A tryptophan, set beside a tyrosine on a helix, is the most distinctive residue of this site on the target, a DUF6455 domain-containing protein from Rhodobacterales.

Target sequence: MRPLGPERDHYWLALSMAKAAGVDLQAAIDNGLFSQEKWAATVRRCRGCDWGGDCPHWLREHPEADQAPETCVNHKLFSALKAEQEAARANGSSET

Starting design, an 85-residue minibinder: PSKKDLKRELERLLRLIKKSKDNEAVDKAAFEVVFKIAGHLHKSSAIADAAFDAWEVYKALKEYSDDYIKALNKALEKVLKKFNQ

Predicted structure:
């Protein structure tokens, strides 16, 4: 098992990845879809990511990719939150 | 939100901590305020660094105690101090 990366670094990497993926984590918290426990788990997964050495470079090159890369250990989480975010917008806006 | 708006939310949280006996409300408010500060400021900001330290305090404690509230208050005051610099 690989040692976990520094928590402070991965806290910021996970936040940056959410922004790059177009995920509004604050809105997810407000809607009951995200929480401190889930955030702590997100950061912990990031600390164990095999791709973590390349993540900062990717983020610098893709600040508005609107989707997390499949190499990101949290990409499924961000994709799920993104889907809920898109569904909420569809329900709350004029579709016509 | 503006840096000034984030500061006002932090000040309101600190008053809530002093007056509230509802630990669940304090925990929820602390997480939300700290997370909002961290999420809306640049990672190299001294304010954002202090917010991460407060989150570490918040994350480490699973139940109310006098030690938890004291540590959380101290960490949040450090964040407020950075706003005033």
């Amino acid at each position: 098992m690989r040692p976990l990366g520094p928590e402070r670094d991965h806290y910021w990497l996970a936040l940056s990845m959410a922004k790059a993926a177009g995920v509004d984590l604050q809105a997810a918290i407000d809607n009951g879809l995200f929480s401190q426990e889930k955030w702590a788990a997100t950061v912990r997964r990031c600390r164990g990511c095999d791709w973590g050495g390349d993540c900062p470079h990717w983020l610098r090159e893709h600040p508005e990719a609107d989707q997390a890369p499949e190499t990101c250990v949290n990409h499924k989480l961000f994709s799920a939150l993104k889907a809920e975010q898109e569904a909420a917008r569809a329900n709350g806006s004029s579709e016509t | 939100p503006s840096k000034k708006d984030l500061k006002r939310e932090l000040e309101r949280l600190l008053r809530l901590i002093k007056k509230s006996k509802d630990n669940e409300a304090v925990d929820k408010a602390a997480f939300e305020v700290v997370f909002k500060i961290a999420g809306h400021l640049h990672k190299s900001s001294a304010i954002a660094d202090a917010a991460f330290d407060a989150w570490e305090v918040y994350k480490a404690l699973k139940e109310y105690s006098d030690d938890y509230i004291k540590a959380l208050n101290k960490a949040l005051e450090k964040v407020l101090k950075k706003f005033n610099q």

All structures and binding outcomes here came from computation, and none was measured. Each variant was made from the incumbent, the best design at that point, and compared with it. Mutations always refer to the binder.

## Variant 1

The sequence containing Gly39Tyr/Phe52Trp was predicted to bind far more tightly and became the incumbent. The starting design had no reliable placement on the target. Now Tyr39, on binder helix 2, lay against target Leu15, Lys19, Leu25 and Gln26, with backbone-mediated hydrogen bonds to Lys19 and Leu25. Trp52, on helix 3, met target Arg8, Tyr11, Trp12 and Trp39. Replacing glycine with a ring plausibly supplied an anchor, although neither mutation was tested alone.

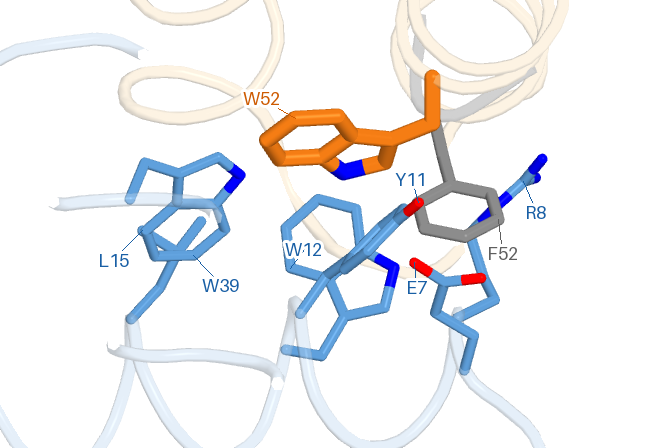
Phe52Trp, with the old side chain gray, the new one orange, and target residues including Arg8, Tyr11, Trp12 and Trp39 blue. Dashes in these pictures mark polar contacts in a single prediction; the description keeps to bonds found in a majority of the models.

## Variant 2

Phe31Thr/Lys59Tyr was expected to impair binding severely. Phe31, on helix 2, had covered target Ile29, Ser35, Gln36 and Trp39, while Lys59, on helix 3, had formed a salt bridge with target Glu7. With both ring and charge gone, the binder could not be placed reliably.

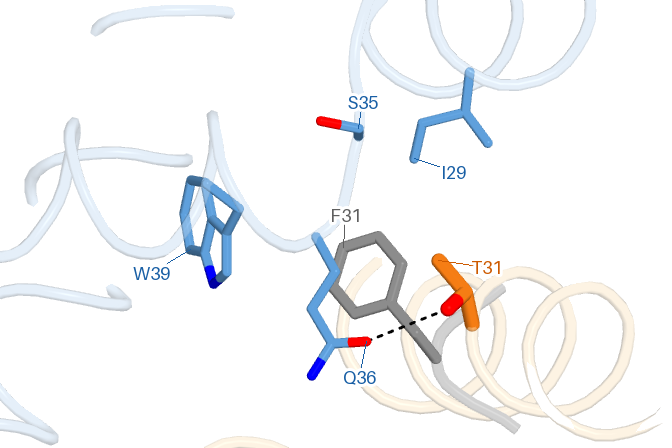
Phe31Thr beside target Ile29, Ser35, Gln36 and Trp39.

## Variant 3

The predicted effect of Phe31His/Lys43Leu was much weaker binding. Histidine offered a smaller, more polar ring to the patch around target Ile29, and leucine replaced a binder loop lysine that had rested on target Trp12. No dependable complex emerged.

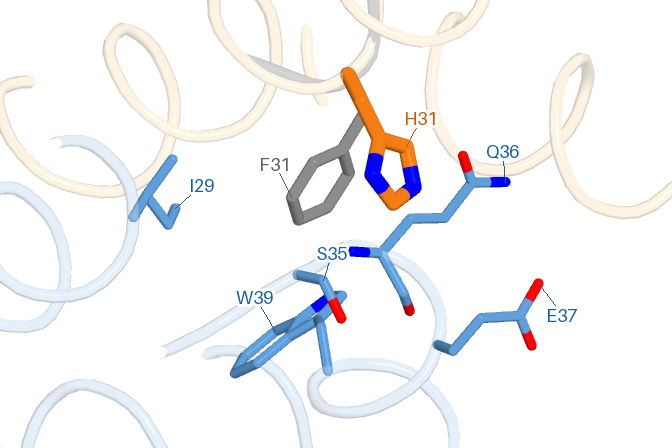
Phe31His, overlaid on the incumbent's pose, near target Ile29, Gln36 and Trp39.

## Variant 4

The sequence containing Phe31Asn/Lys43Val was modelled as binding far more loosely, with no settled pose. A small amide probably could not replace the phenyl ring against target Ile29 and Trp39, and valine may have been too short to reach target Trp12.

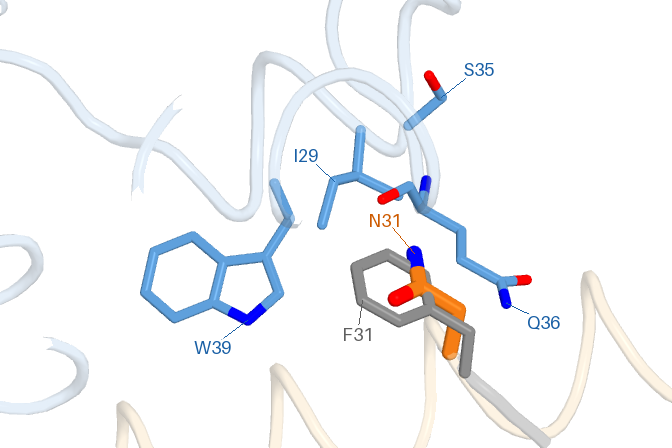
Phe31Asn, overlaid on the incumbent's pose, near target Ile29, Ser35, Gln36 and Trp39.

## Variant 5

Phe35Leu/Tyr39Arg was predicted to impair binding greatly, and the binder's position became uncertain. Phe35, on helix 2, had contacted the hydrophobic target residues Leu15, Leu25, Ile29, Phe34 and Trp39, sharing both leucines with binder Tyr39. A smaller side chain and a charged one presumably covered this surface poorly.

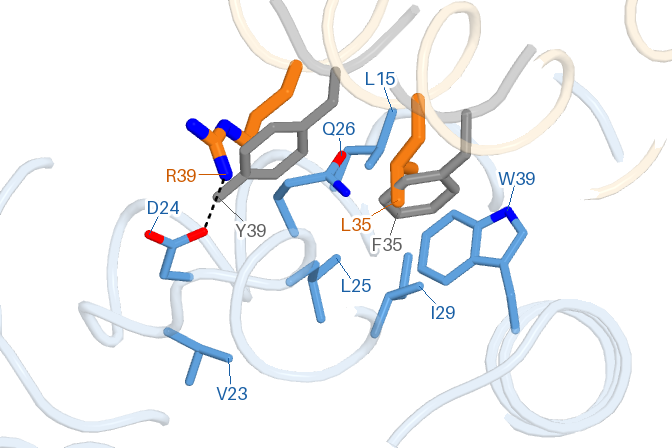
Phe35Leu/Tyr39Arg facing target Leu15, Leu25, Gln26, Ile29 and Trp39.

## Variant 6

The computed effect of Leu41Phe/Ala48Gln was weaker binding. Binder loop residue Leu41 had only grazed target Trp12, and phenylalanine found no lasting contact. Gln48, on helix 3, lay against that tryptophan as alanine had. Binder Ala38 gained contact with it while Lys43 lost it, and binder Tyr39 lost its packing against target Gln26. The added bulk may have nudged the interface out of place.

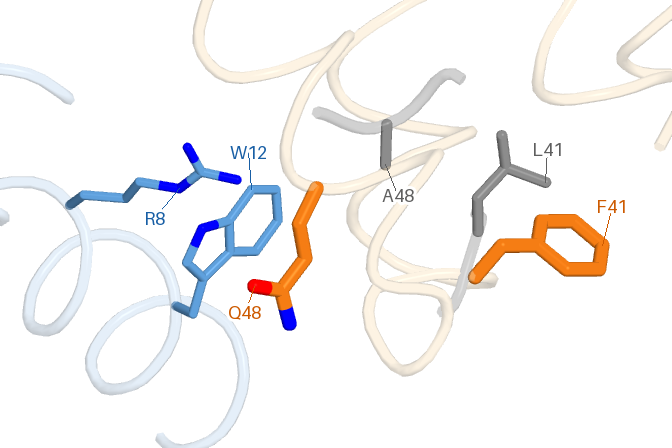
Leu41Phe/Ala48Gln beside target Arg8 and Trp12.

## Variant 7

The sequence containing Ala38Leu/Tyr58Glu was predicted to bind more loosely. On helix 2, Leu38 pressed against target Tyr11 and Trp12, where alanine had only skimmed the surface. On helix 3, Glu58 gave up the tyrosine's packing and hydrogen bond with target Gln36. Either that loss or crowding by the leucine could have been responsible.

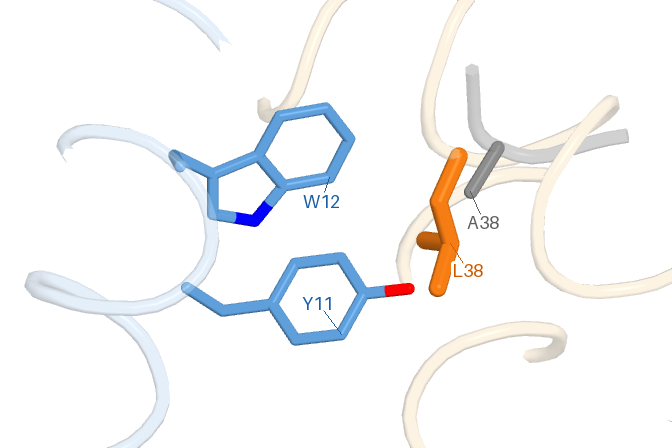
Ala38Leu beside target Tyr11 and Trp12.

## Variant 8

Phe31Leu/His40Tyr/Asp53Glu was expected to impair binding severely and gave no trustworthy pose. His40, on helix 2, had only brushed target Gln26, whereas Asp53, on helix 3, had formed a salt bridge with target Arg8. Keeping position 31 hydrophobic and position 53 acidic was not enough in this combination, suggesting that shape mattered too.

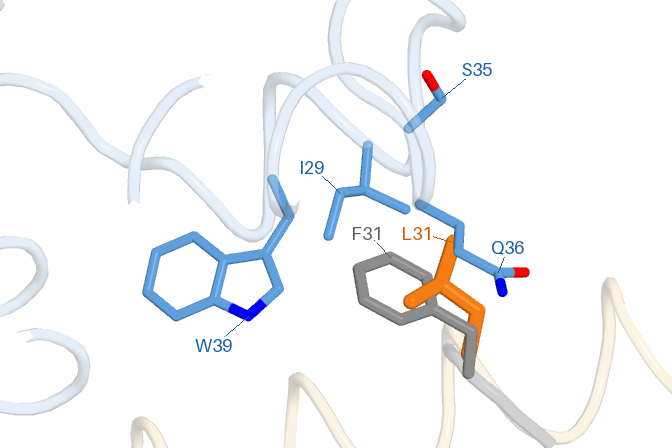
Phe31Leu, overlaid on the incumbent's pose, near target Ile29, Ser35, Gln36 and Trp39.

## Variant 9

The predicted effect of Phe31Thr/Asp53Pro was much weaker binding, again without a clear pose. Proline removed the charge facing target Arg8 and may have distorted helix 3, while threonine removed the ring beside target Ile29 and Trp39. The repeated losses implicated binder Phe31, though it was never mutated alone.

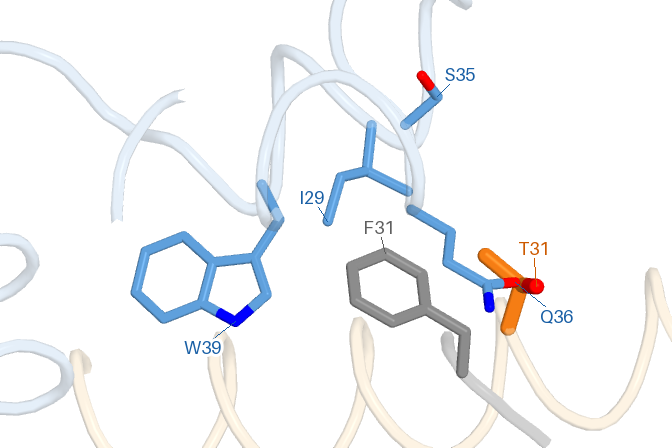
Phe31Thr, overlaid on the incumbent's pose, near target Ile29, Ser35, Gln36 and Trp39.

## Variant 10

The sequence containing Tyr39Gln/Lys43Leu/Asp53Glu was modelled as binding far more loosely and could not be positioned with confidence. Glutamine lacked the flat ring that had covered target Leu15 and Leu25, a plausible cause, but partners of target Trp12 and Arg8 changed too.

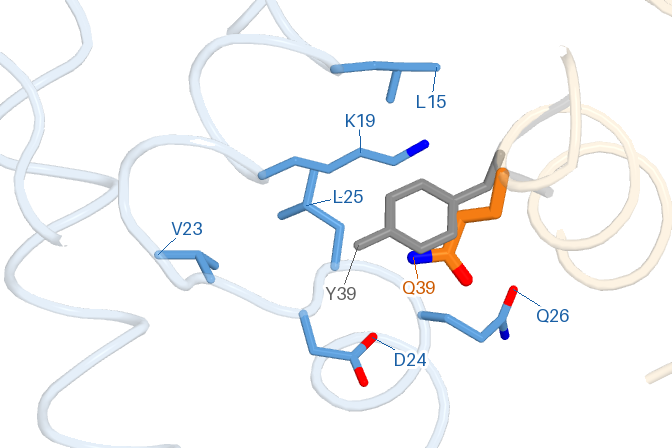
Tyr39Gln, overlaid on the incumbent's pose, near target Leu15, Lys19, Leu25 and Gln26.

## Variant 11

Trp52Phe/Glu56Leu/Tyr58Ile was predicted to improve binding greatly, and this variant became the incumbent, carrying Tyr39 forward. Glu56, on helix 3, had made a salt bridge with target Arg8 and a hydrogen bond with target Tyr11, but sat near the like charge of target Glu7. Leucine merely grazed Glu7, so relief of repulsion may have outweighed the lost bonds.

The restored Phe52 contacted target Glu7, Arg8 and Tyr11, while binder Ala38 settled against target Tyr11 and Trp12, perhaps given room by the smaller ring. Ile58 kept the packing against target Gln36 without the hydrogen bond. No single mutation could be credited.

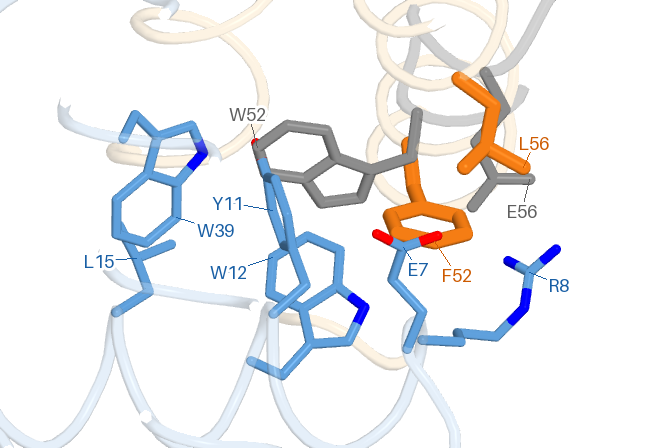
Trp52Phe/Glu56Leu among target Glu7, Arg8, Tyr11 and Trp12.

## Variant 12

The computed effect of Phe52Ile/Trp55Leu was much weaker binding. Trp55, on helix 3, had spanned target Glu7, Tyr11, Gln36, Trp39, Ala40 and Val43 and hydrogen-bonded to Gln36. Leucine reached only Tyr11. Ile52 still met target Arg8 and Tyr11, trading Glu7 for Trp12, so the missing indole seemed the likelier cause.

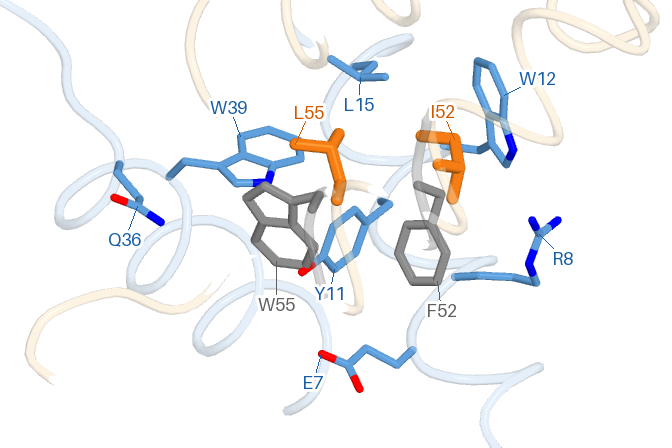
Phe52Ile/Trp55Leu among target Glu7, Arg8, Tyr11, Gln36 and Trp39.

## Variant 13

The sequence containing Phe35Arg/Lys36Arg/Tyr39Phe was predicted to bind more loosely. Arg35 gained a hydrogen bond to target Gln26 but let go of target Leu15, Ile29 and Trp39. Its neighbour Arg36 scarcely reached that glutamine, against which lysine had packed. Phe39 lost the tyrosine's hydrogen bonds to target Lys19 and Val23. New polar contacts apparently did not repay these losses.

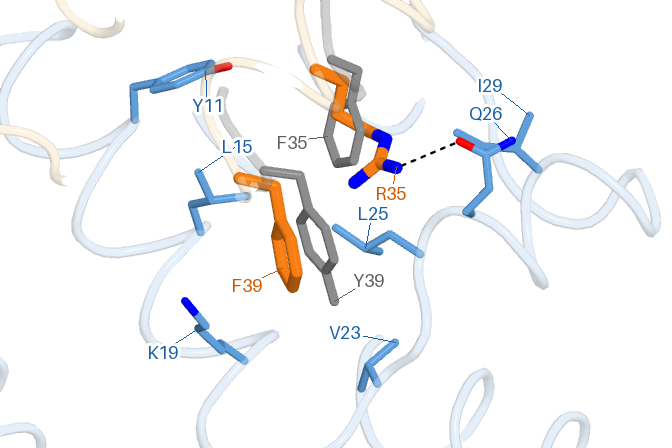
Phe35Arg/Tyr39Phe facing target Leu15, Lys19, Val23, Gln26 and Ile29.

## Variant 14

Tyr39Trp/Phe52Ser was expected to impair binding. The new tryptophan spread further, onto target Ala18, Val23, Asp24 and Leu25, but lost the hydrogen bond to the Val23 backbone, and binder Phe35 came off target Leu15. Ser52 touched target Tyr11 and Trp12 but no longer Glu7 or Arg8. The cost could have arisen at either position.

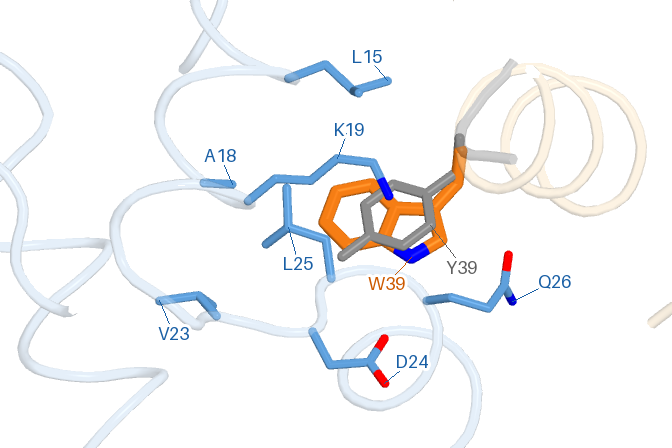
Tyr39Trp beside target Leu15, Ala18, Lys19 and Val23 through Gln26.

## Variant 15

The predicted effect of Asp5Glu/Glu32Lys/Ala38Gly was neither stronger nor weaker binding, so the incumbent stayed. Position 5, on helix 1, had no persistent target contact, and position 32, on helix 2, leaned on target Ile29 with either charge. Gly38 gave up most of alanine's packing against target Tyr11 and Trp12, a loss perhaps offset by a new salt bridge from binder Lys28 to target Glu37.

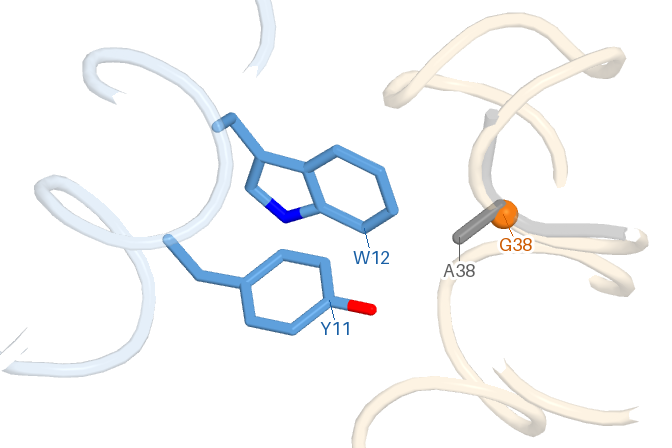
Ala38Gly beside target Tyr11 and Trp12.

## Variant 16

The sequence containing Ala38Val/Phe52Trp/Lys59His was modelled as binding far more loosely. His59 replaced the salt bridge to target Glu7 with a hydrogen bond and lost target Ala40, while binder Trp55 lost its packing against target Gln36. Binder Val38 and Trp52 kept their predecessors' partners, and Trp52 had been tolerated in variant 1, so the contacts only partly explained so large a drop.

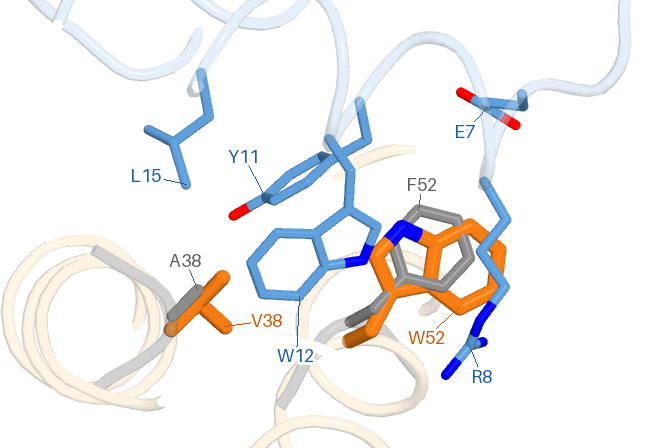
Ala38Val/Phe52Trp among target Glu7, Arg8, Tyr11, Trp12 and Leu15.

## Variant 17

Lys36Met/His40Asn/Leu56Phe was expected to make little or no difference to binding and was not carried forward. Met36 only brushed target Gln26, while Asn40 preserved histidine's hydrogen bond to it. Phe56, like leucine, hardly met target Glu7. These positions appeared to lie on a tolerant rim.

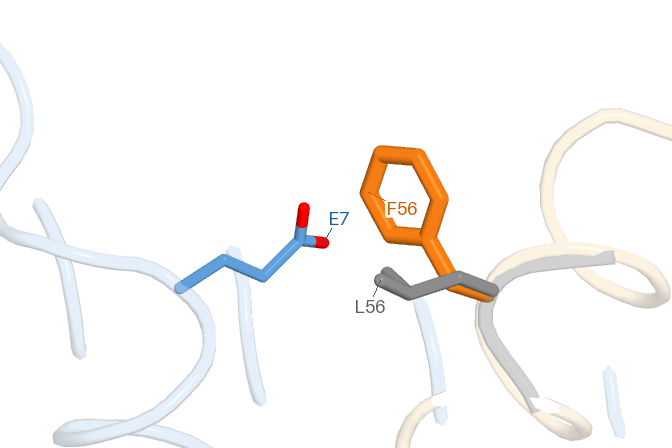
Leu56Phe beside target Glu7.

## The final design

Variant 11 was the best overall, with far stronger predicted binding than the start and a confidently modelled interface. Its net mutations were Gly39Tyr/Glu56Leu/Tyr58Ile, position 52 having returned to phenylalanine.

Final sequence: PSKKDLKRELERLLRLIKKSKDNEAVDKAAFEVVFKIAYHLHKSSAIADAAFDAWLVIKALKEYSDDYIKALNKALEKVLKKFNQ

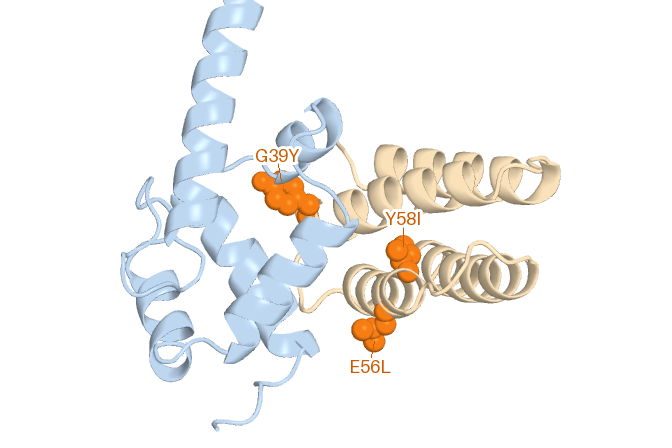
The final complex, with the target pale blue, the binder pale orange and the side chains of Gly39Tyr/Glu56Leu/Tyr58Ile as orange spheres.

Because every variant combined mutations, the preferences at single positions remained inferences. On binder helix 2, the predictions favored three aromatic residues: Phe31 against target Ile29 and Trp39, Phe35 across target Leu15 and Leu25, and Tyr39 combining packing with a hydrogen bond to the target's loop backbone. A small residue at position 38 suited the space by target Tyr11 and Trp12.

On helix 3, they favored Phe52 against target Tyr11 and the broad indole of Trp55 between target Tyr11 and Gln36, with Ile58 alongside. The preferred charges were complementary: binder Asp49 and Asp53 for target Arg8, and binder Lys59 for target Glu7, with an uncharged residue at nearby position 56.

Binder positions 5, 32, 36 and 40 appeared to allow some variation. The predictions argued against smaller or more polar replacements for the aromatic residues, extra bulk around target Trp12, proline in helix 3, and giving up the salt bridge to target Glu7.